# An antibody Fv against a cyanobacterial VapC toxin

This site mixes exposed hydrophobic side chains with carboxylates, on helices flanked by loops. A binder must cover the greasy surface without stripping water from charges it cannot pair. The target is a VapC family toxin of a type II toxin-antitoxin system from Cyanophyceae. All structures and outcomes here are model predictions, and none comes from an experiment.

Target sequence: MTLDYVLDSNIFILLFNDQLDEPIPEGRLGFSVITEIELLSFAGLSDEDGQLIRQQLQVLERLPLDEAVSERAIRLRRRFRLKTPDAIVVASALVADAVLLTNDQQLLGVEGLRARALKMREAR

Starting Fv: VH: EVQLLESGGGLVQPGGSLRLSCAASGFTLSKYNMAWVRQAPGKGLEWVSLLKPEGDDSYYADSVKGRFTISRDNSKNTLFLQMNRLRVEDTAVYFCVRESGKFLGKLDLWGRGTLVTVSS VL: DIQMTQSPSTLSASVGDRVTMTCRASQTKILRLAWYQQKPGKAPKLLIYQTSNLYSGIPSRFSGSGSGTEFTLTISSLQPDDVATYYCQQKNAGYTFGLGTKVEIK

Co-folded model of the target and the binder:
Amino acid sequence: MTLDYVLDSNIFILLFNDQLDEPIPEGRLGFSVITEIELLSFAGLSDEDGQLIRQQLQVLERLPLDEAVSERAIRLRRRFRLKTPDAIVVASALVADAVLLTNDQQLLGVEGLRARALKMREAR
Amino acid sequence: EVQLLESGGGLVQPGGSLRLSCAASGFTLSKYNMAWVRQAPGKGLEWVSLLKPEGDDSYYADSVKGRFTISRDNSKNTLFLQMNRLRVEDTAVYFCVRESGKFLGKLDLWGRGTLVTVSS
Amino acid sequence: DIQMTQSPSTLSASVGDRVTMTCRASQTKILRLAWYQQKPGKAPKLLIYQTSNLYSGIPSRFSGSGSGTEFTLTISSLQPDDVATYYCQQKNAGYTFGLGTKVEIK
Repeated sequence: MTLDYVLDSNIFILLFNDQLDEPIPEGRLGFSVITEIELLSFAGLSDEDGQLIRQQLQVLERLPLDEAVSERAIRLRRRFRLKTPDAIVVASALVADAVLLTNDQQLLGVEGLRARALKMREAR
Repeated sequence: EVQLLESGGGLVQPGGSLRLSCAASGFTLSKYNMAWVRQAPGKGLEWVSLLKPEGDDSYYADSVKGRFTISRDNSKNTLFLQMNRLRVEDTAVYFCVRESGKFLGKLDLWGRGTLVTVSS
Repeated sequence: DIQMTQSPSTLSASVGDRVTMTCRASQTKILRLAWYQQKPGKAPKLLIYQTSNLYSGIPSRFSGSGSGTEFTLTISSLQPDDVATYYCQQKNAGYTFGLGTKVEIK
């Protein structure tokens, strides 16, 4: 199955902090197992905030770290000097034939990746 | 014992200023989303301002933008609301409120409130 | 901006009655809906968070449900101590409260 978008950790963090100034696009949405790990392993995360995060993820498509993703991540690391977590996230989006939603400037610059940033709300 | 105690309310003329204080005890205020919520006499609850933990991002309801400033003093474990150019419509009981967790919107600790009356 | 519409504005029931009240959001994206009880002259008290989670110390006769844009608070058997105004609240950049439902006993 294909997805429309894969969200990485920084998009979810902006969403939960109410710092996005545009909605998450409509479509089939997924996330990498790396994103799940990063969101649920924040230092100082309360059990109740963790339950909120898990509930949000349950309605989205969870993308496993399988052989296709692993092999793609290997090539991405060799080509683009990505750290392993980033390479897995990018690989997951490529394998799913999806646009990666991210505000990470390094990932926005990866050749061959369809990536899109979301507008951030200004603090006052 | 975990609690919030507001002070600084009173009678003020339109165009005047007041500074509300909220002393927190039993927890470290700077680790939580802290907010001011007000209630005009006989009316419902209206959010006024939010101060995020560490990093000091602040947010305001449109009705108070440019007139009110939320802040904290970590050494005194105290939240403030500076209210300038007060209007009759700002008349309300002002509650200091803590959100537990980072993302829940779970306002689990409320002060008893302090009354601000704006009248000529 | 998200608007929260509560209904009814006032509700009268007898002790022991099952009571329901509703909160409707103008937009879908509500995982962080909470309910509060407020008695005259007092600060609000948290009842329910994340739509259906009962806050510590709140009697089990209170329950919350809903999804999308429509949410309910239910009191399974109304007690005299439940006479109050009830507010729903959604988290956004700040917080958005409904206008309240006042519960009275006949």

Numbering is sequential along each chain. Binder residues are marked VH or VL, and unmarked residues belong to the target. Each mutant is built on, and compared with, the best design so far, called the incumbent.

## CDR-H3 and the acidic residues

Introduced into the starting design, VH K102G produces a large loss in predicted binding. VH Lys102 hydrogen-bonds to Asp49 through its backbone, and the mutant has no reliable pose. Glycine retains that backbone, so added flexibility or lost charge may be responsible.

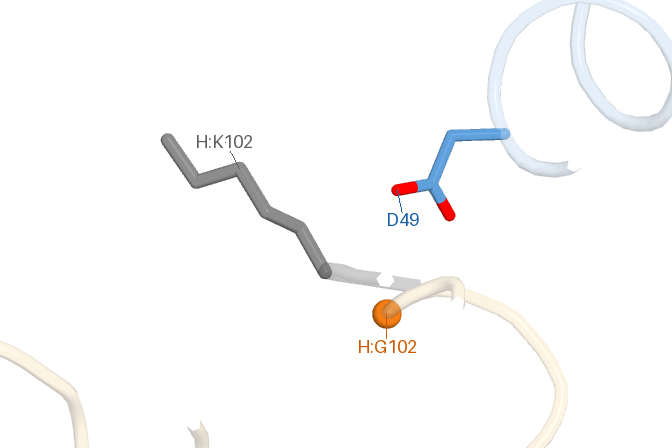
VH K102G near Asp49, laid onto the earlier pose, with the old side chain gray, the new one orange and target residues blue. Dashes in these pictures mark polar contacts in a single prediction; some don't hold up in repeat predictions, and the text doesn't count them.

Once VL N92S is made, the binder is predicted to grip about as tightly as the incumbent, which stays. Both side chains only graze Asp18, so little seems to be at stake.

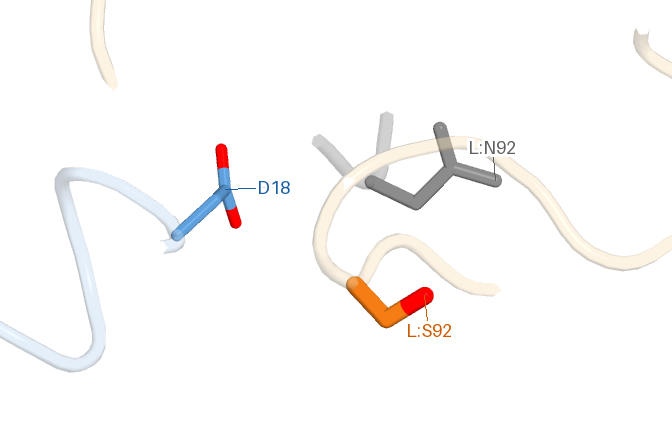
VL N92S beside Asp18.

After VL R32F, the binder is expected to hold on far more loosely. VL Arg32 forms a salt bridge with Asp18, hydrogen-bonds to the Phe16 backbone and lies against Leu52. Phenylalanine can supply neither polar interaction, which may be why no dependable pose emerges.

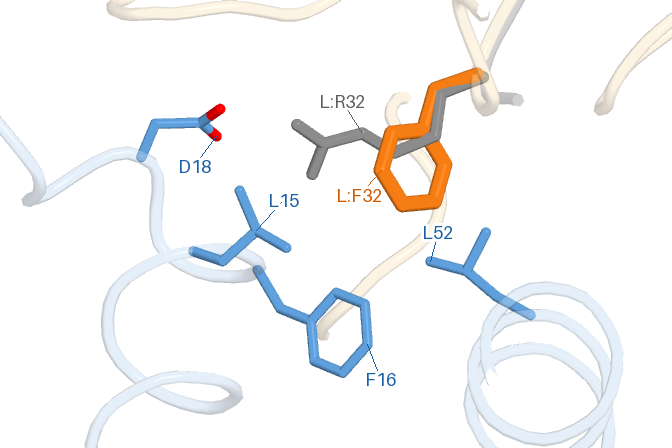
VL R32F laid onto the earlier pose, with Leu15, Phe16, Asp18 and Leu52.

VH K102S produces a large loss in modelled binding, again without a trustworthy pose. Serine is less flexible than glycine yet fares similarly. The backbone bond to Asp49 explains neither result, though lysine's length or its charge near an acidic helix could.

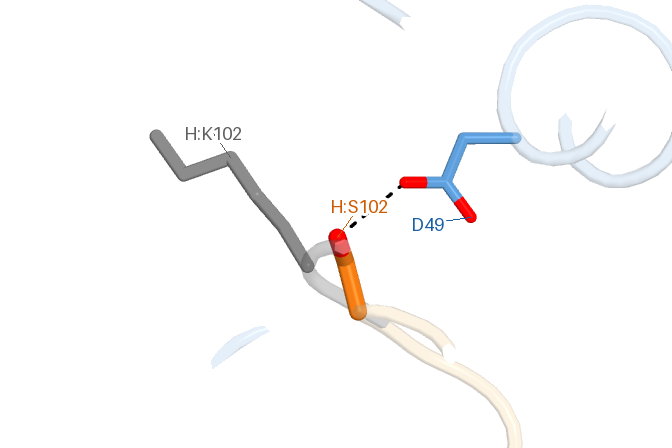
VH K102S beside Asp49.

With VH S58Y and VH G101N together, the predicted grip is much looser. VH Ser58 only brushes Ala123 and Arg124, and VH Gly101 brushes Asp49. The mutant's placement is uncertain. Either larger residue might crowd the interface or distort its loop.

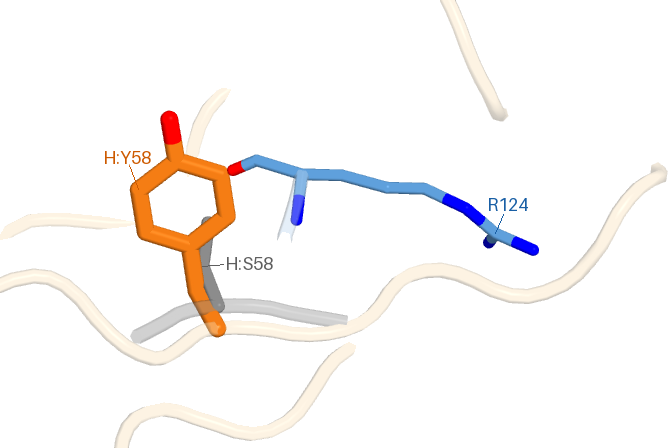
VH S58Y laid onto the earlier pose, near Arg124.

After VH K106T, the computed hold is far weaker, and no pose can be trusted. VH Lys106 forms a salt bridge with Glu48, which short, neutral threonine cannot replace. That pairing probably helps seat CDR-H3.

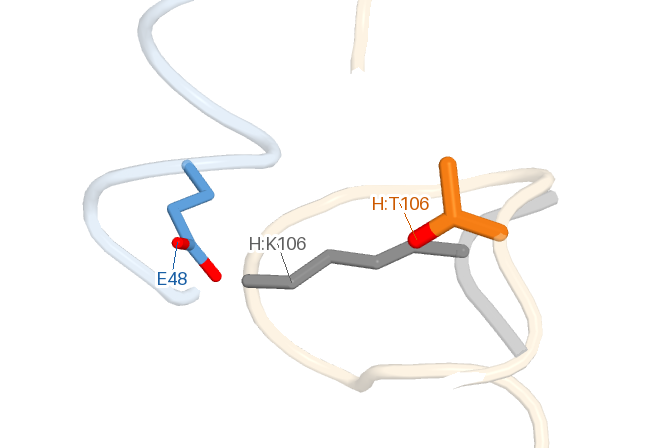
VH K106T laid onto the earlier pose, near Glu48.

## The C-terminal tail and the hydrophobic patch

Introduced into the incumbent, still the starting design, VL A93R produces a loss in predicted binding. VL Ala93 rests against Arg121. Arginine keeps that contact but brings positive charges together, a likely penalty.

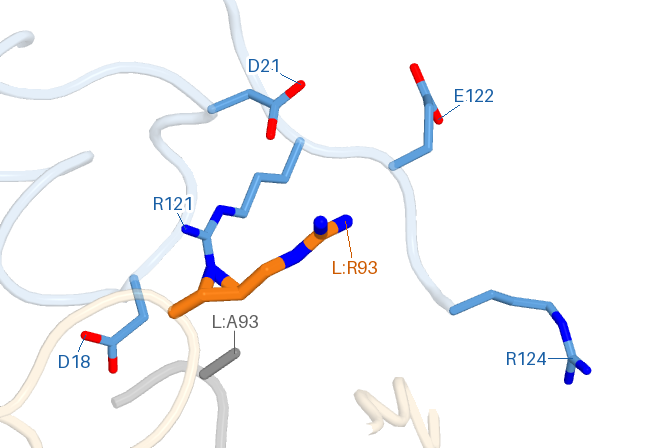
VL A93R among Asp18, Asp21, Arg121, Glu122 and Arg124.

Once VH L104F is made, the binder is predicted to grip more tightly, and this mutant becomes the incumbent. The leucine lies against Glu48 and Leu52. The phenylalanine meets Phe16, Leu52 and Ile53, a more uniformly hydrophobic setting that plausibly suits a ring, and adds a backbone hydrogen bond with Phe16.

The pose also shifts. VH Trp47 reaches Arg121, VH Tyr59 extends over Glu122 and Ala123, and VL Ala93 leaves Arg121. The gain may therefore be spread across the interface.

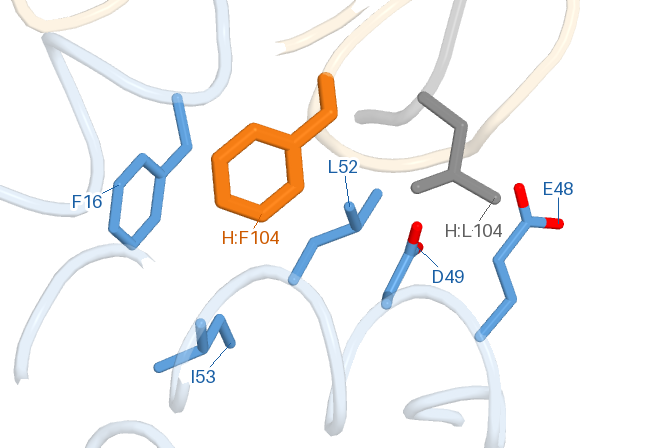
VH L104F with Phe16, Glu48, Asp49, Leu52 and Ile53.

## The light-chain loops and their neighbors

After VH Y59A and VL R32H, the binder is expected to hold on far more loosely, and it has no convincing pose. VH Tyr59 covers Arg121 through Ala123, while VL Arg32 now bonds to the Leu15 and Phe16 backbone as well as Asp18. Alanine lacks the ring, and histidine is shorter than arginine and mostly neutral. Either change could account for the loss.

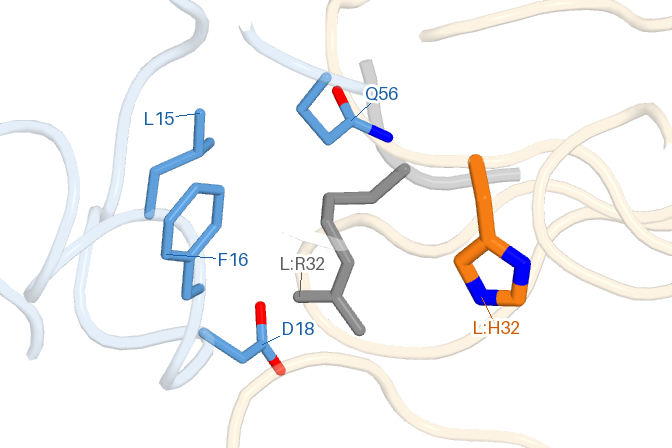
VL R32H with Leu15, Phe16, Asp18 and Gln56.

Together, VL N53R and VL Y95F produce a loss in predicted binding. VL Arg53 keeps the asparagine's hydrogen bond to Gln55 and adds contact with Leu52. VL Phe95 gives up the tyrosine's hydrogen bond to Asp18 but still touches it, along with Arg121. Elsewhere, the salt bridge between VH Lys106 and Glu48 and the backbone bond from VH Phe103 to Asp49 disappear. These indirect losses may matter, but cannot be assigned to either mutation.

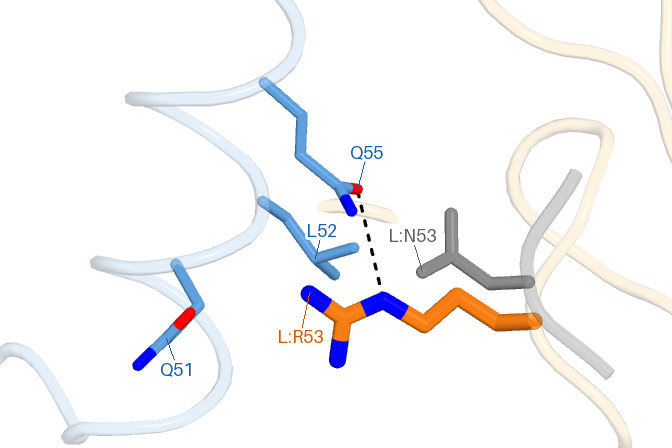
VL N53R with Gln51, Leu52 and Gln55.

Once VL R32L and VL A93S are made, the modelled grip is far looser. Leucine merely skims Leu15, Phe16 and Gln56, without arginine's salt bridge or hydrogen bonds. VL Ala93 lies along Asp21, Glu22 and Pro23, whereas serine keeps only Pro23. Every replacement of VL Arg32 has accompanied a large drop, which casts suspicion on the leucine without clearing the serine.

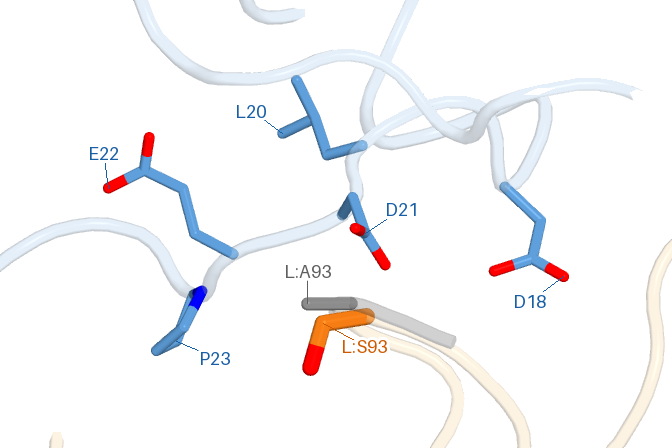
VL A93S with Asp18, Leu20, Asp21, Glu22 and Pro23.

After VL N92L and VL G94D, the binder is predicted to hold on about as tightly as the incumbent, and neither is kept. The leucine loosens the asparagine's contact with Leu15. The aspartate trades glycine's backbone hydrogen bond with Leu20 for a salt bridge to Arg121. VH Lys52 gains a salt bridge with Asp18, but VH Trp47 leaves Arg121. Gains and losses seem to cancel.

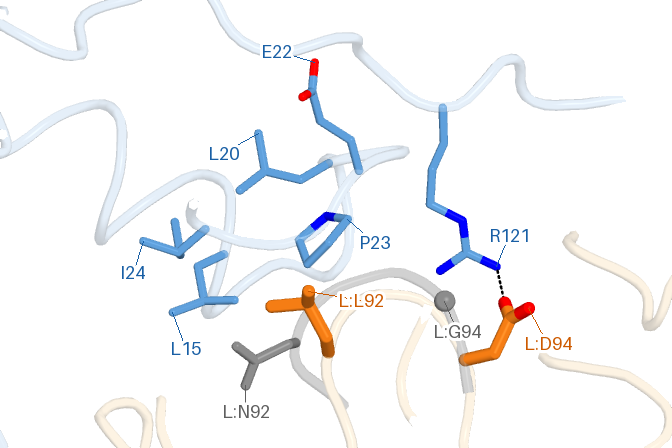
VL N92L and VL G94D with Leu15, Leu20, Glu22, Pro23, Ile24 and Arg121.

## The helical face and its rim

Introduced into the incumbent, VH F104W produces a large loss in computed binding. Tryptophan still meets Phe16 and Leu52, but exchanges Ile53 for Gln56 and lacks the backbone bond with Phe16. Neighboring VH Phe103 loses its hold on Asn17 and its bond to Asp49. With leucine also trailing phenylalanine, the site appears to favor an intermediate size.

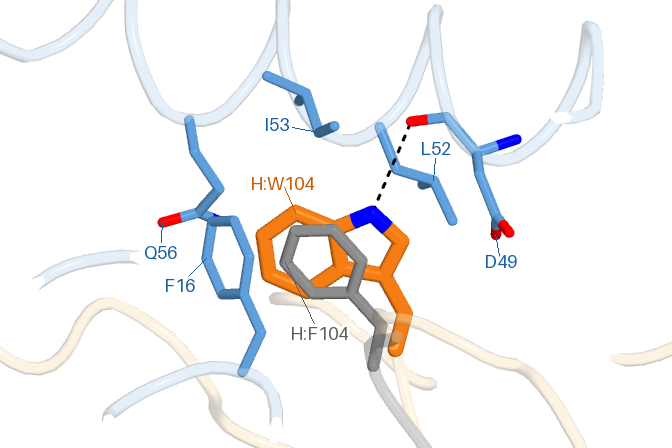
VH F104W with Phe16, Asp49, Leu52, Ile53 and Gln56.

Once VH S58T and VL Y95F are made, the predicted grip tightens, and both pass into the new incumbent. Threonine preserves the backbone bond that VH Ser58 now makes with Arg124, and its branching may steady that segment. VL Phe95 again loses the bond to Asp18 and touches Arg121, while VL Ser52 gains a hydrogen bond to Gln55.

Neither mutation is tested alone, so the credit is unresolved. The VH Phe103 bond to Asp49 is lost here too, so it seems dispensable, as does the hydroxyl of VL Tyr95.

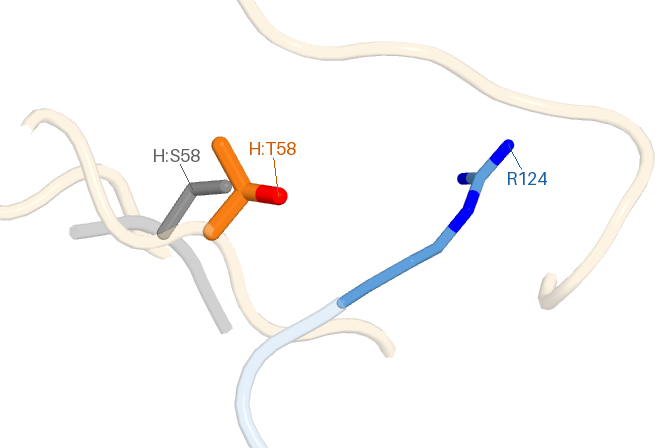
VH S58T beside Arg124.

After VL A93G, the binder is expected to hold on far more loosely. Alanine sits against Glu22 and Pro23, while glycine makes no lasting contact. VH Phe104 also loses its backbone bond with Phe16. The methyl group may both fill space and restrain CDR-L3.

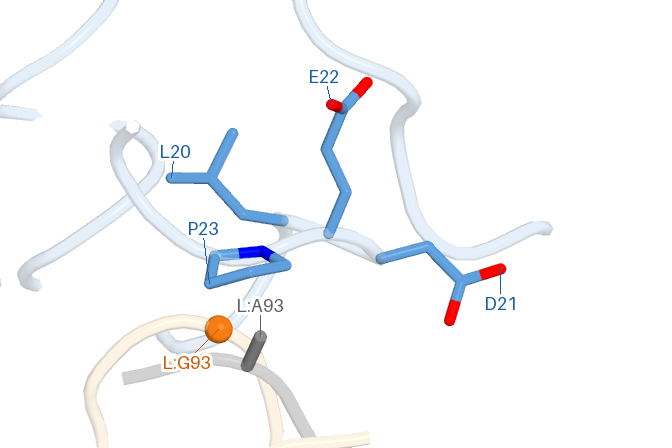
VL A93G with Leu20, Asp21, Glu22 and Pro23.

VL S52W produces a gain in predicted binding and is carried forward. Serine's hydrogen bond to Gln55 gives way to an indole lying against that residue, probably burying more surface. VL Gln27 gains a bond to the Pro25 backbone, the VL Lys29 backbone bonds to Gln56, and VH Phe103 reaches Ile53. VH Phe104 loses its contacts with Phe16, so these are apparently not essential.

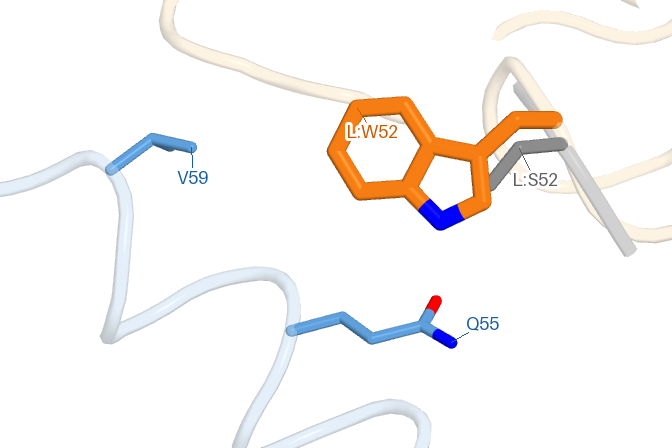
VL S52W with Gln55 and Val59.

## What the target asks of a binder

The best design carries VH S58T, VH L104F, VL S52W and VL Y95F. It is predicted to bind far better than the start, with a confidently modelled interface.

Final Fv: VH: EVQLLESGGGLVQPGGSLRLSCAASGFTLSKYNMAWVRQAPGKGLEWVSLLKPEGDDTYYADSVKGRFTISRDNSKNTLFLQMNRLRVEDTAVYFCVRESGKFFGKLDLWGRGTLVTVSS VL: DIQMTQSPSTLSASVGDRVTMTCRASQTKILRLAWYQQKPGKAPKLLIYQTWNLYSGIPSRFSGSGSGTEFTLTISSLQPDDVATYYCQQKNAGFTFGLGTKVEIK

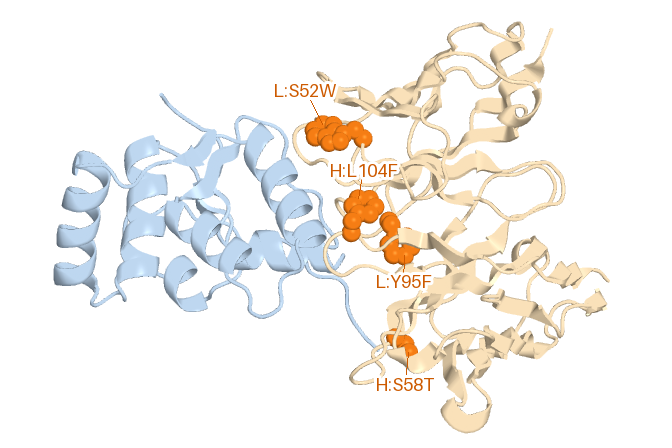
The final complex, with the target pale blue, the binder pale orange and side chains that differ from the start as orange spheres.

The predictions favor long cationic side chains facing the acidic residues: VL Arg32 at Asp18 and the adjacent backbone, and VH Lys106 at Glu48. They also favor lysine at VH 102, for less certain reasons.

Aromatic residues suit the broad surfaces. VH Phe103 covers the patch around Phe16, Leu52 and Ile53, VH Tyr59 lies along the tail, and VL Trp52 rests on Gln55. Phenylalanine is preferred at VH 104, although it has no clear target contact in the final model. Alanine is the best residue tried at VL 93, while VL 92 appears tolerant. VH Thr58 and VL Phe95 are supported only as a pair.

The predictions argue against removing those lysines or the arginine, enlarging VH 104 to tryptophan, placing glycine at VL 93, and setting a positive charge there against Arg121.